# Contacts between a three-helix minibinder and the Rap1a immunity protein domain from *Bradyrhizobium*

Target, the Rap1a immunity protein domain-containing protein: MIALAAISTPACASDMPGAALALACAGNVPGAKRDKKSEEYAKFCNAYINGWDDARIAFMQGTRTFCPSGMTVKDMSVIFLDYMMAHQDARDLPAAEALMLAFKDKFPCKDASETSRPATKVKISDLPSEVRKIANDVASECKGAGADQSGGDLEKTISVYERGDGKRLAIFDPSKICSFRGNGACSTGGCDFYAYSEQSAGSPWKKELDQTAFDKRVVEGQQGQTPLKLFIEVRGDMPPCNRKRKEATCNFELTWRGDGFGWKLLR

Starting binder: NPYAPFLKMLDDEDKKILAEAIIAYLQNEKKYYKRRLKELKADKDLDDERKKEFIKYYTKEYNEADNDEKAMEKILKEL

Every structure and effect described here is computed by a structure prediction model, and none has been confirmed by experiment.

## Helix 2 along the 183–192 region

The first mutant carries Y32H, in the middle of the binder's helix 2. Predicted engagement of the target by the Y32H variant persists essentially unchanged. In the parent sequence, Y32 lies against target residues A185, C186, S187 and D192 and hydrogen-bonds to D192. H32 keeps all of these contacts, and adds G184 and a hydrogen bond to S187. Both side chains are aromatic and can hydrogen-bond, which probably explains the tie. The parent sequence keeps Y32.

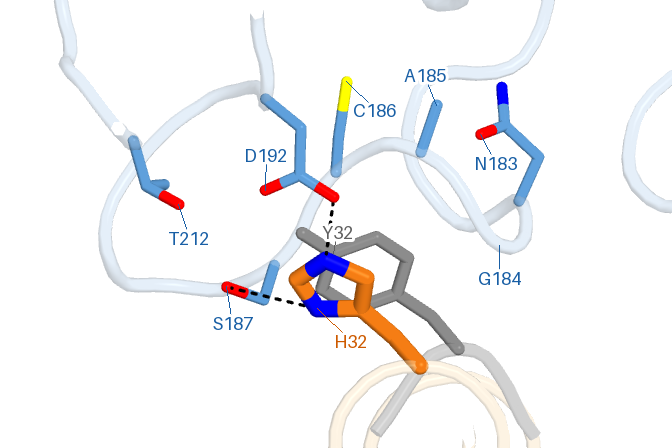
Y32H in close-up, with the old side chain in gray, the new one in orange and target residues including A185, C186, S187 and D192 in blue. Here and below, any dashes link polar atoms that lie close in one sampled model; some don't hold up in repeat predictions, and the text doesn't count them.

The next mutant combines F6L + L18G + A21L + E29K, one replacement in helix 1 and three in helix 2. Swapping in this set is predicted to leave the binder a far weaker binder of the target. In the parent sequence, F6 covers A19, M84, M85 and R91 of the target, L18 meets L23, A21 sits against A26 and V29, and E29 touches S187 with its negative charge near that of D82. The model does not place the mutant reliably, so there are no new contacts to compare. L18G removes a whole hydrophobic side chain, a plausible contributor, but the four effects cannot be separated. The parent sequence stands.

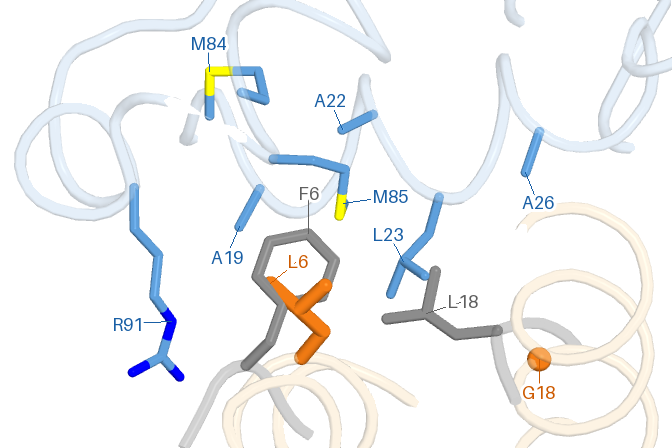
F6L and L18G in close-up, with target residues including L23, M84, M85 and R91.

N28D alters a helix 2 residue whose side chain hydrogen-bonds to the backbone of the target's P30. When introduced into this binder, N28D is expected to have almost no effect on binding to the target. Yet D28 makes no lasting contact, and the whole pose shifts: the binder's P2 loses its backbone hydrogen bond to Q88, Y3 leaves M85 and F6 leaves A19. The contacts do not explain why these losses cost so little. N28 stays.

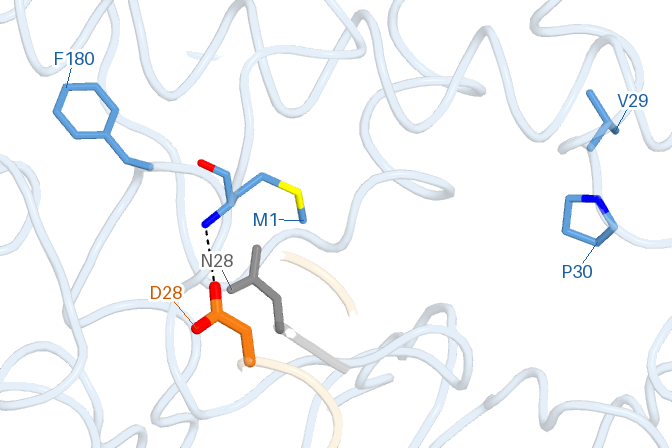
N28D in close-up, with target residues M1, V29, P30 and F180.

One turn further along the parent sequence's helix 2, E29R reverses a charge. Against the running best, E29R likely wins on binding. E29 rests on S187 with the target's D82 close by, two negative charges near each other; R29 rests on T188 instead. Relief of that repulsion is a reasonable inference. Elsewhere, the binder's R50 gains contact with P240, while E39 now lies near the like-charged D210. E29R is carried forward.

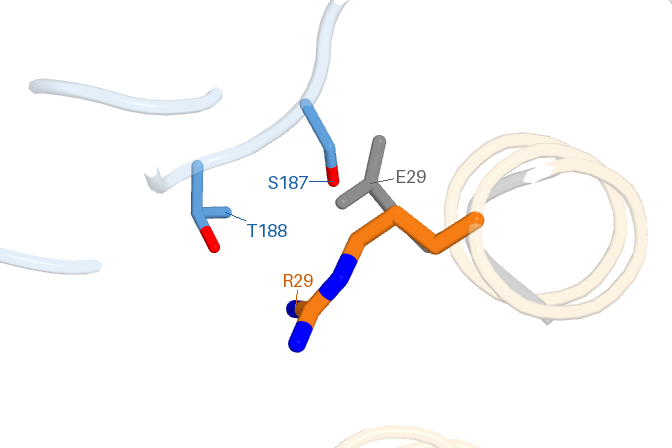
E29R in close-up, with target residues S187 and T188.

## Helix 1 and the facing side of helix 2

The next mutant joins F6V + A21N + A24W + R36A. Its predicted engagement of the target wanes drastically. In the parent sequence, F6 contacts A19, A22 and R91, A21 contacts A26 and V29, and A24 fits against G31 and A32. R36 forms salt bridges with D192 and D210 and hydrogen-bonds to Y194. Again the model offers no reliable placement. R36A deletes a positive charge that faces two aspartates, which may well contribute, but no single replacement can be blamed. None is kept.

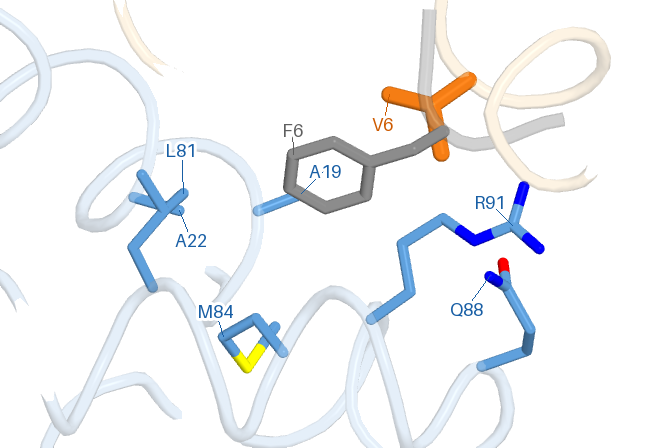
F6V laid onto the earlier design's pose, with target residues including A19, A22, M84 and R91.

F6M + E13D + Y25R + R29E follows, the last of these restoring the original glutamate. Swapping in the four will, by prediction, leave the binder about as good a binder of the target. M6 moves onto M84 and M85. D13 still touches K37 but loses E13's salt bridge to it. R25 exchanges Y25's hydrogen bond to D82 for a salt bridge, and reaches V29, V78 and M85. E29 only grazes T188. Gains at some positions may offset losses at others, though the set cannot show which. The parent sequence is unchanged.

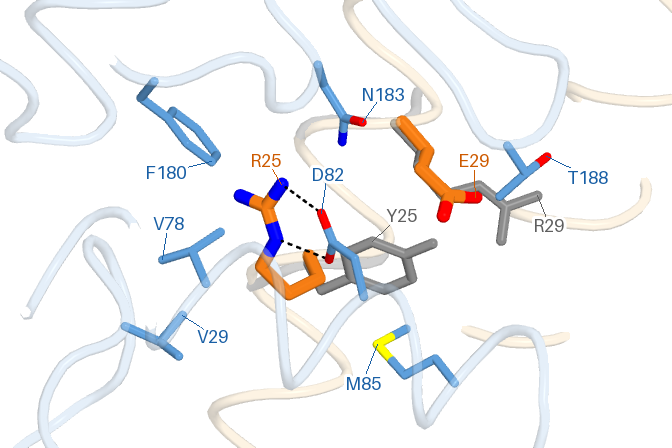
Y25R and R29E in close-up, with target residues including V29, V78, D82, M85 and T188.

Y25R is then made alone. When introduced into this binder, Y25R is predicted to improve binding to the target. Y25 hydrogen-bonds to D82 and lies against D82 and M85. R25 forms a salt bridge with D82 and extends over V29, V78, L81 and M85, while the neighboring L26 also gains contact with M85. A positive charge opposite D82, on a side chain long enough to cover nearby hydrophobic residues, plausibly suits this site better than a tyrosine. Y25R joins the parent sequence.

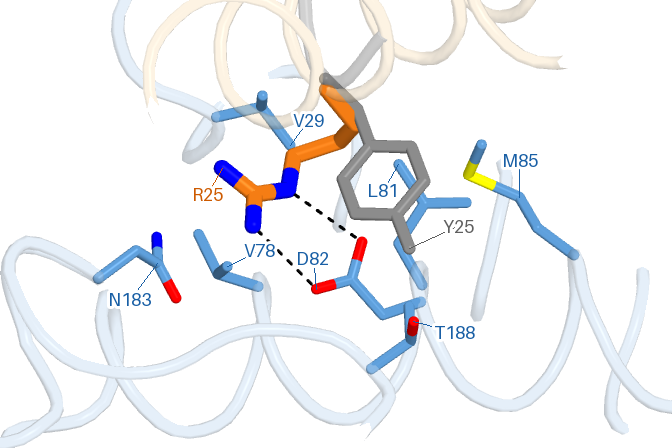
Y25R in close-up, with target residues including V29, V78, L81, D82 and M85.

F6M + N28D + F54M + K60R spans all three helices. Against the running best, this combination likely wins on binding. F6 contacts A19, M84 and R91; M6 contacts M84, M85 and Q88, so the position remains hydrophobic. Residue 28 only brushes the target before and after. In helix 3, M54 keeps F54's contact with P239 but loses M238, and R60 keeps K60's salt bridge to D237 despite lying near the like-charged R235. The gain belongs to the set, since nothing isolates its source. All four replacements are carried forward.

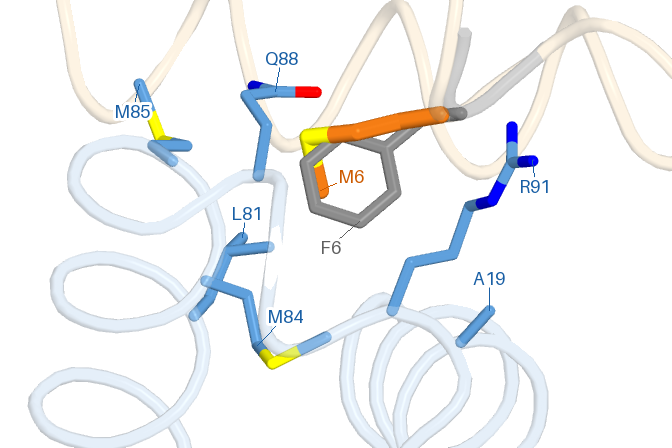
F6M in close-up, with target residues including A19, M84, M85, Q88 and R91.

## The center of helix 2 and its polar edges

The next mutant contains I22L + L26F + E39L + R60E. Its predicted engagement of the target wanes. L22 still meets M85, but F26 loses L26's contact with that residue. L39 touches I134 and Y194 without E39's hydrogen bond to Y194. E60 gives up the salt bridge to D237, where a negative charge would be expected to fit poorly. New salt bridges, from R29 to D82 and from E64 to K246, do not compensate. The blame cannot be divided among the four, and none is kept.

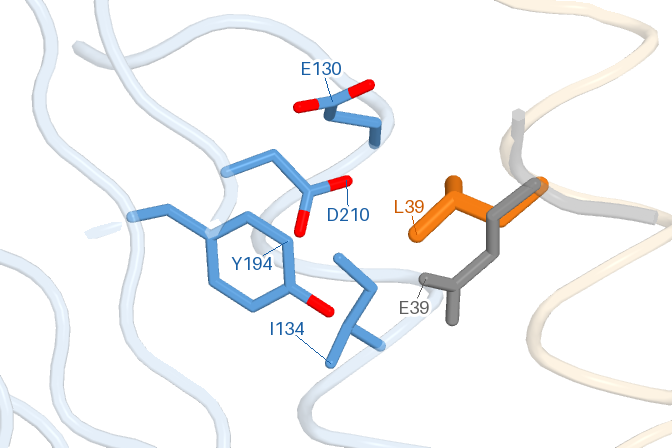
E39L in close-up, with target residues E130, I134, Y194 and D210.

E20N replaces a charged residue of helix 2 with a neutral one. Swapping in E20N will probably leave the binder an equally good binder of the target. E20 and N20 both lie against K33, and neither is seen to form a salt bridge with it, so the charge seems to matter little here. E20 is retained.

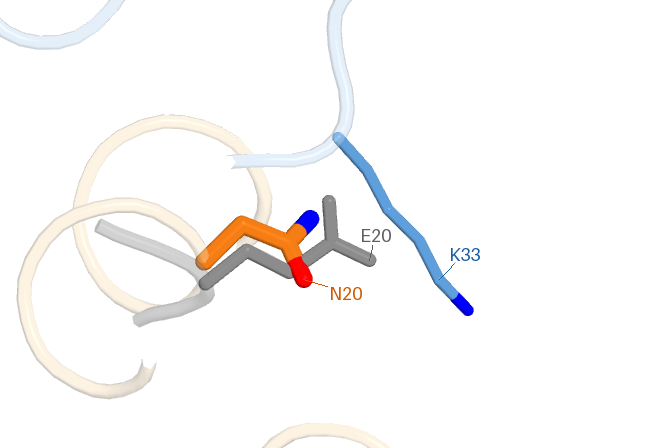
E20N in close-up, with target residue K33.

P5S + R29E + R36K + E39R comes next. When introduced into this binder, the set is predicted to have little or no effect on binding to the target. S5 hydrogen-bonds to R91, replacing the bond from P5's backbone. E29 returns to S187 and to the neighborhood of D82, and hydrogen-bonds to the backbone of T188. K36 loses the hydrogen bond to Y194 but keeps both salt bridges, to D192 and D210, as its positive charge allows. R39 trades E39's bond to Y194 for a salt bridge with D137. Any individual effects may cancel. The parent sequence stands.

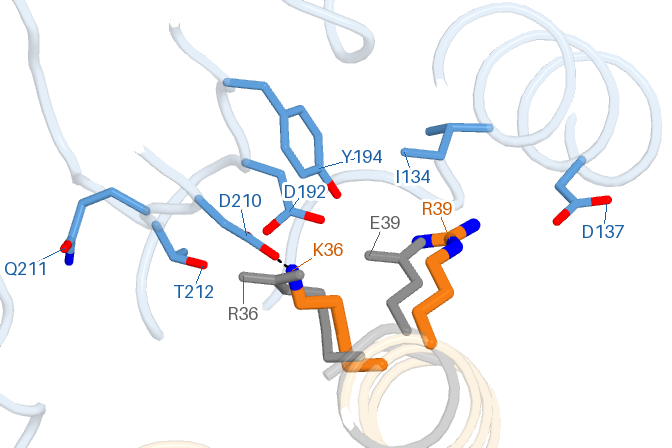
R36K and E39R in close-up, with target residues including I134, D137, D192, Y194 and D210.

I22L is now tested alone. Against the running best, I22L likely loses on binding. L22 keeps M85 and even adds L81, but the binder's P5 loses its backbone hydrogen bond to R91, and M6 comes away from M84 and M85. The two side chains are equally hydrophobic in kind, so shape may be what matters. I22 remains.

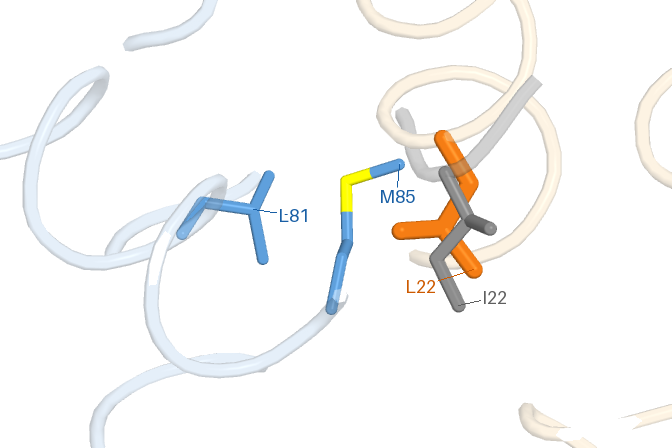
I22L in close-up, with target residues L81 and M85.

A21K puts a long, charged side chain where helix 2 meets A26 and V29. Predicted engagement of the target by the A21K variant wanes. K21 holds both contacts and adds A32, yet M6 loses Q88 and I17 loses L23. A bulky charge probably suits this small, nonpolar site poorly. A21 remains.

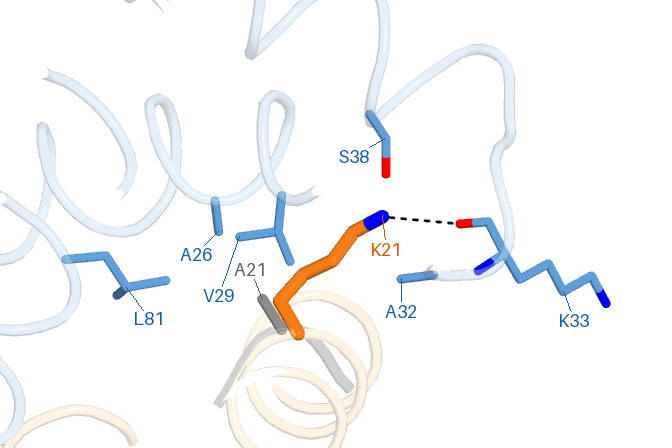
A21K in close-up, with target residues including A26, V29 and A32.

Y32H returns, now in the improved parent sequence. Swapping in Y32H is again expected to leave the binder an equally good binder of the target. Y32 touches S187 and D192 and hydrogen-bonds to D192; H32 touches A185, C186 and S187 and hydrogen-bonds to S187 and D192. As before, one polar aromatic side chain stands in for another. Y32 is kept.

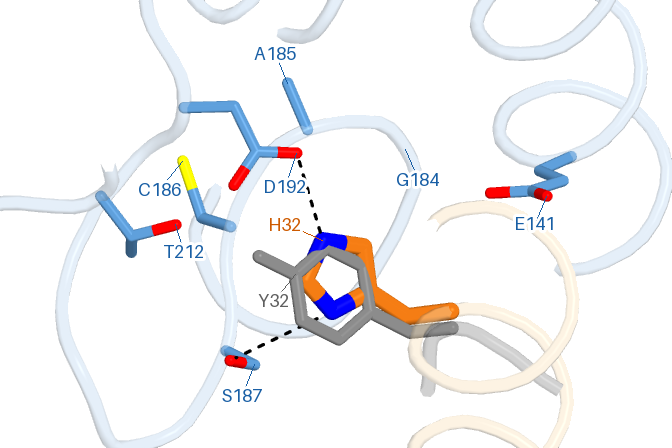
Y32H in close-up, with target residues including A185, C186, S187 and D192.

The overall best design carries F6M, Y25R, N28D, E29R, F54M and K60R, and is predicted to be far better than the starting binder.

Final binder: NPYAPMLKMLDDEDKKILAEAIIARLQDRKKYYKRRLKELKADKDLDDERKKEMIKYYTREYNEADNDEKAMEKILKEL

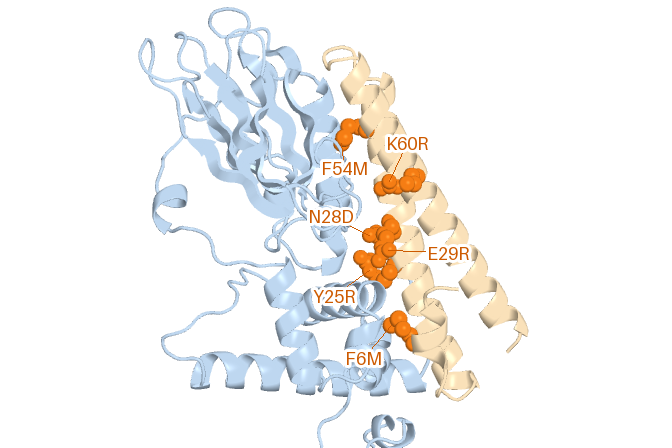
The whole final complex, with the target in pale blue, the binder in pale orange and the side chains that differ from the start as orange spheres.

## What this target wants from a binder

The predictions favor a binder whose helix 2 carries much of the interface. Position 25 wants a long, positive side chain that reaches D82 and the hydrophobic residues around it. Arginine also helps at 29 when introduced alone, though glutamate is tolerated there within larger sets. Position 21 should stay small and uncharged, and 22 favors isoleucine over leucine. Position 36 probably needs a positive charge facing D192 and D210: lysine is tolerated within a set, while alanine appears only in a failed one.

Position 6 calls for a hydrophobic side chain against M84 and M85. Methionine serves well there, though its own contribution is never isolated. In helix 3, a positive residue at 60 pairs with D237, and position 54 meets P239. Positions 20 and 32 are more forgiving, the latter at least between tyrosine and histidine.

What to avoid is bulk or charge against A26 and V29 and, more tentatively, negative charge facing D82 or D237 and the loss of hydrophobic side chains such as L18. Changing several buried positions at once is also risky, and it hides which change is responsible.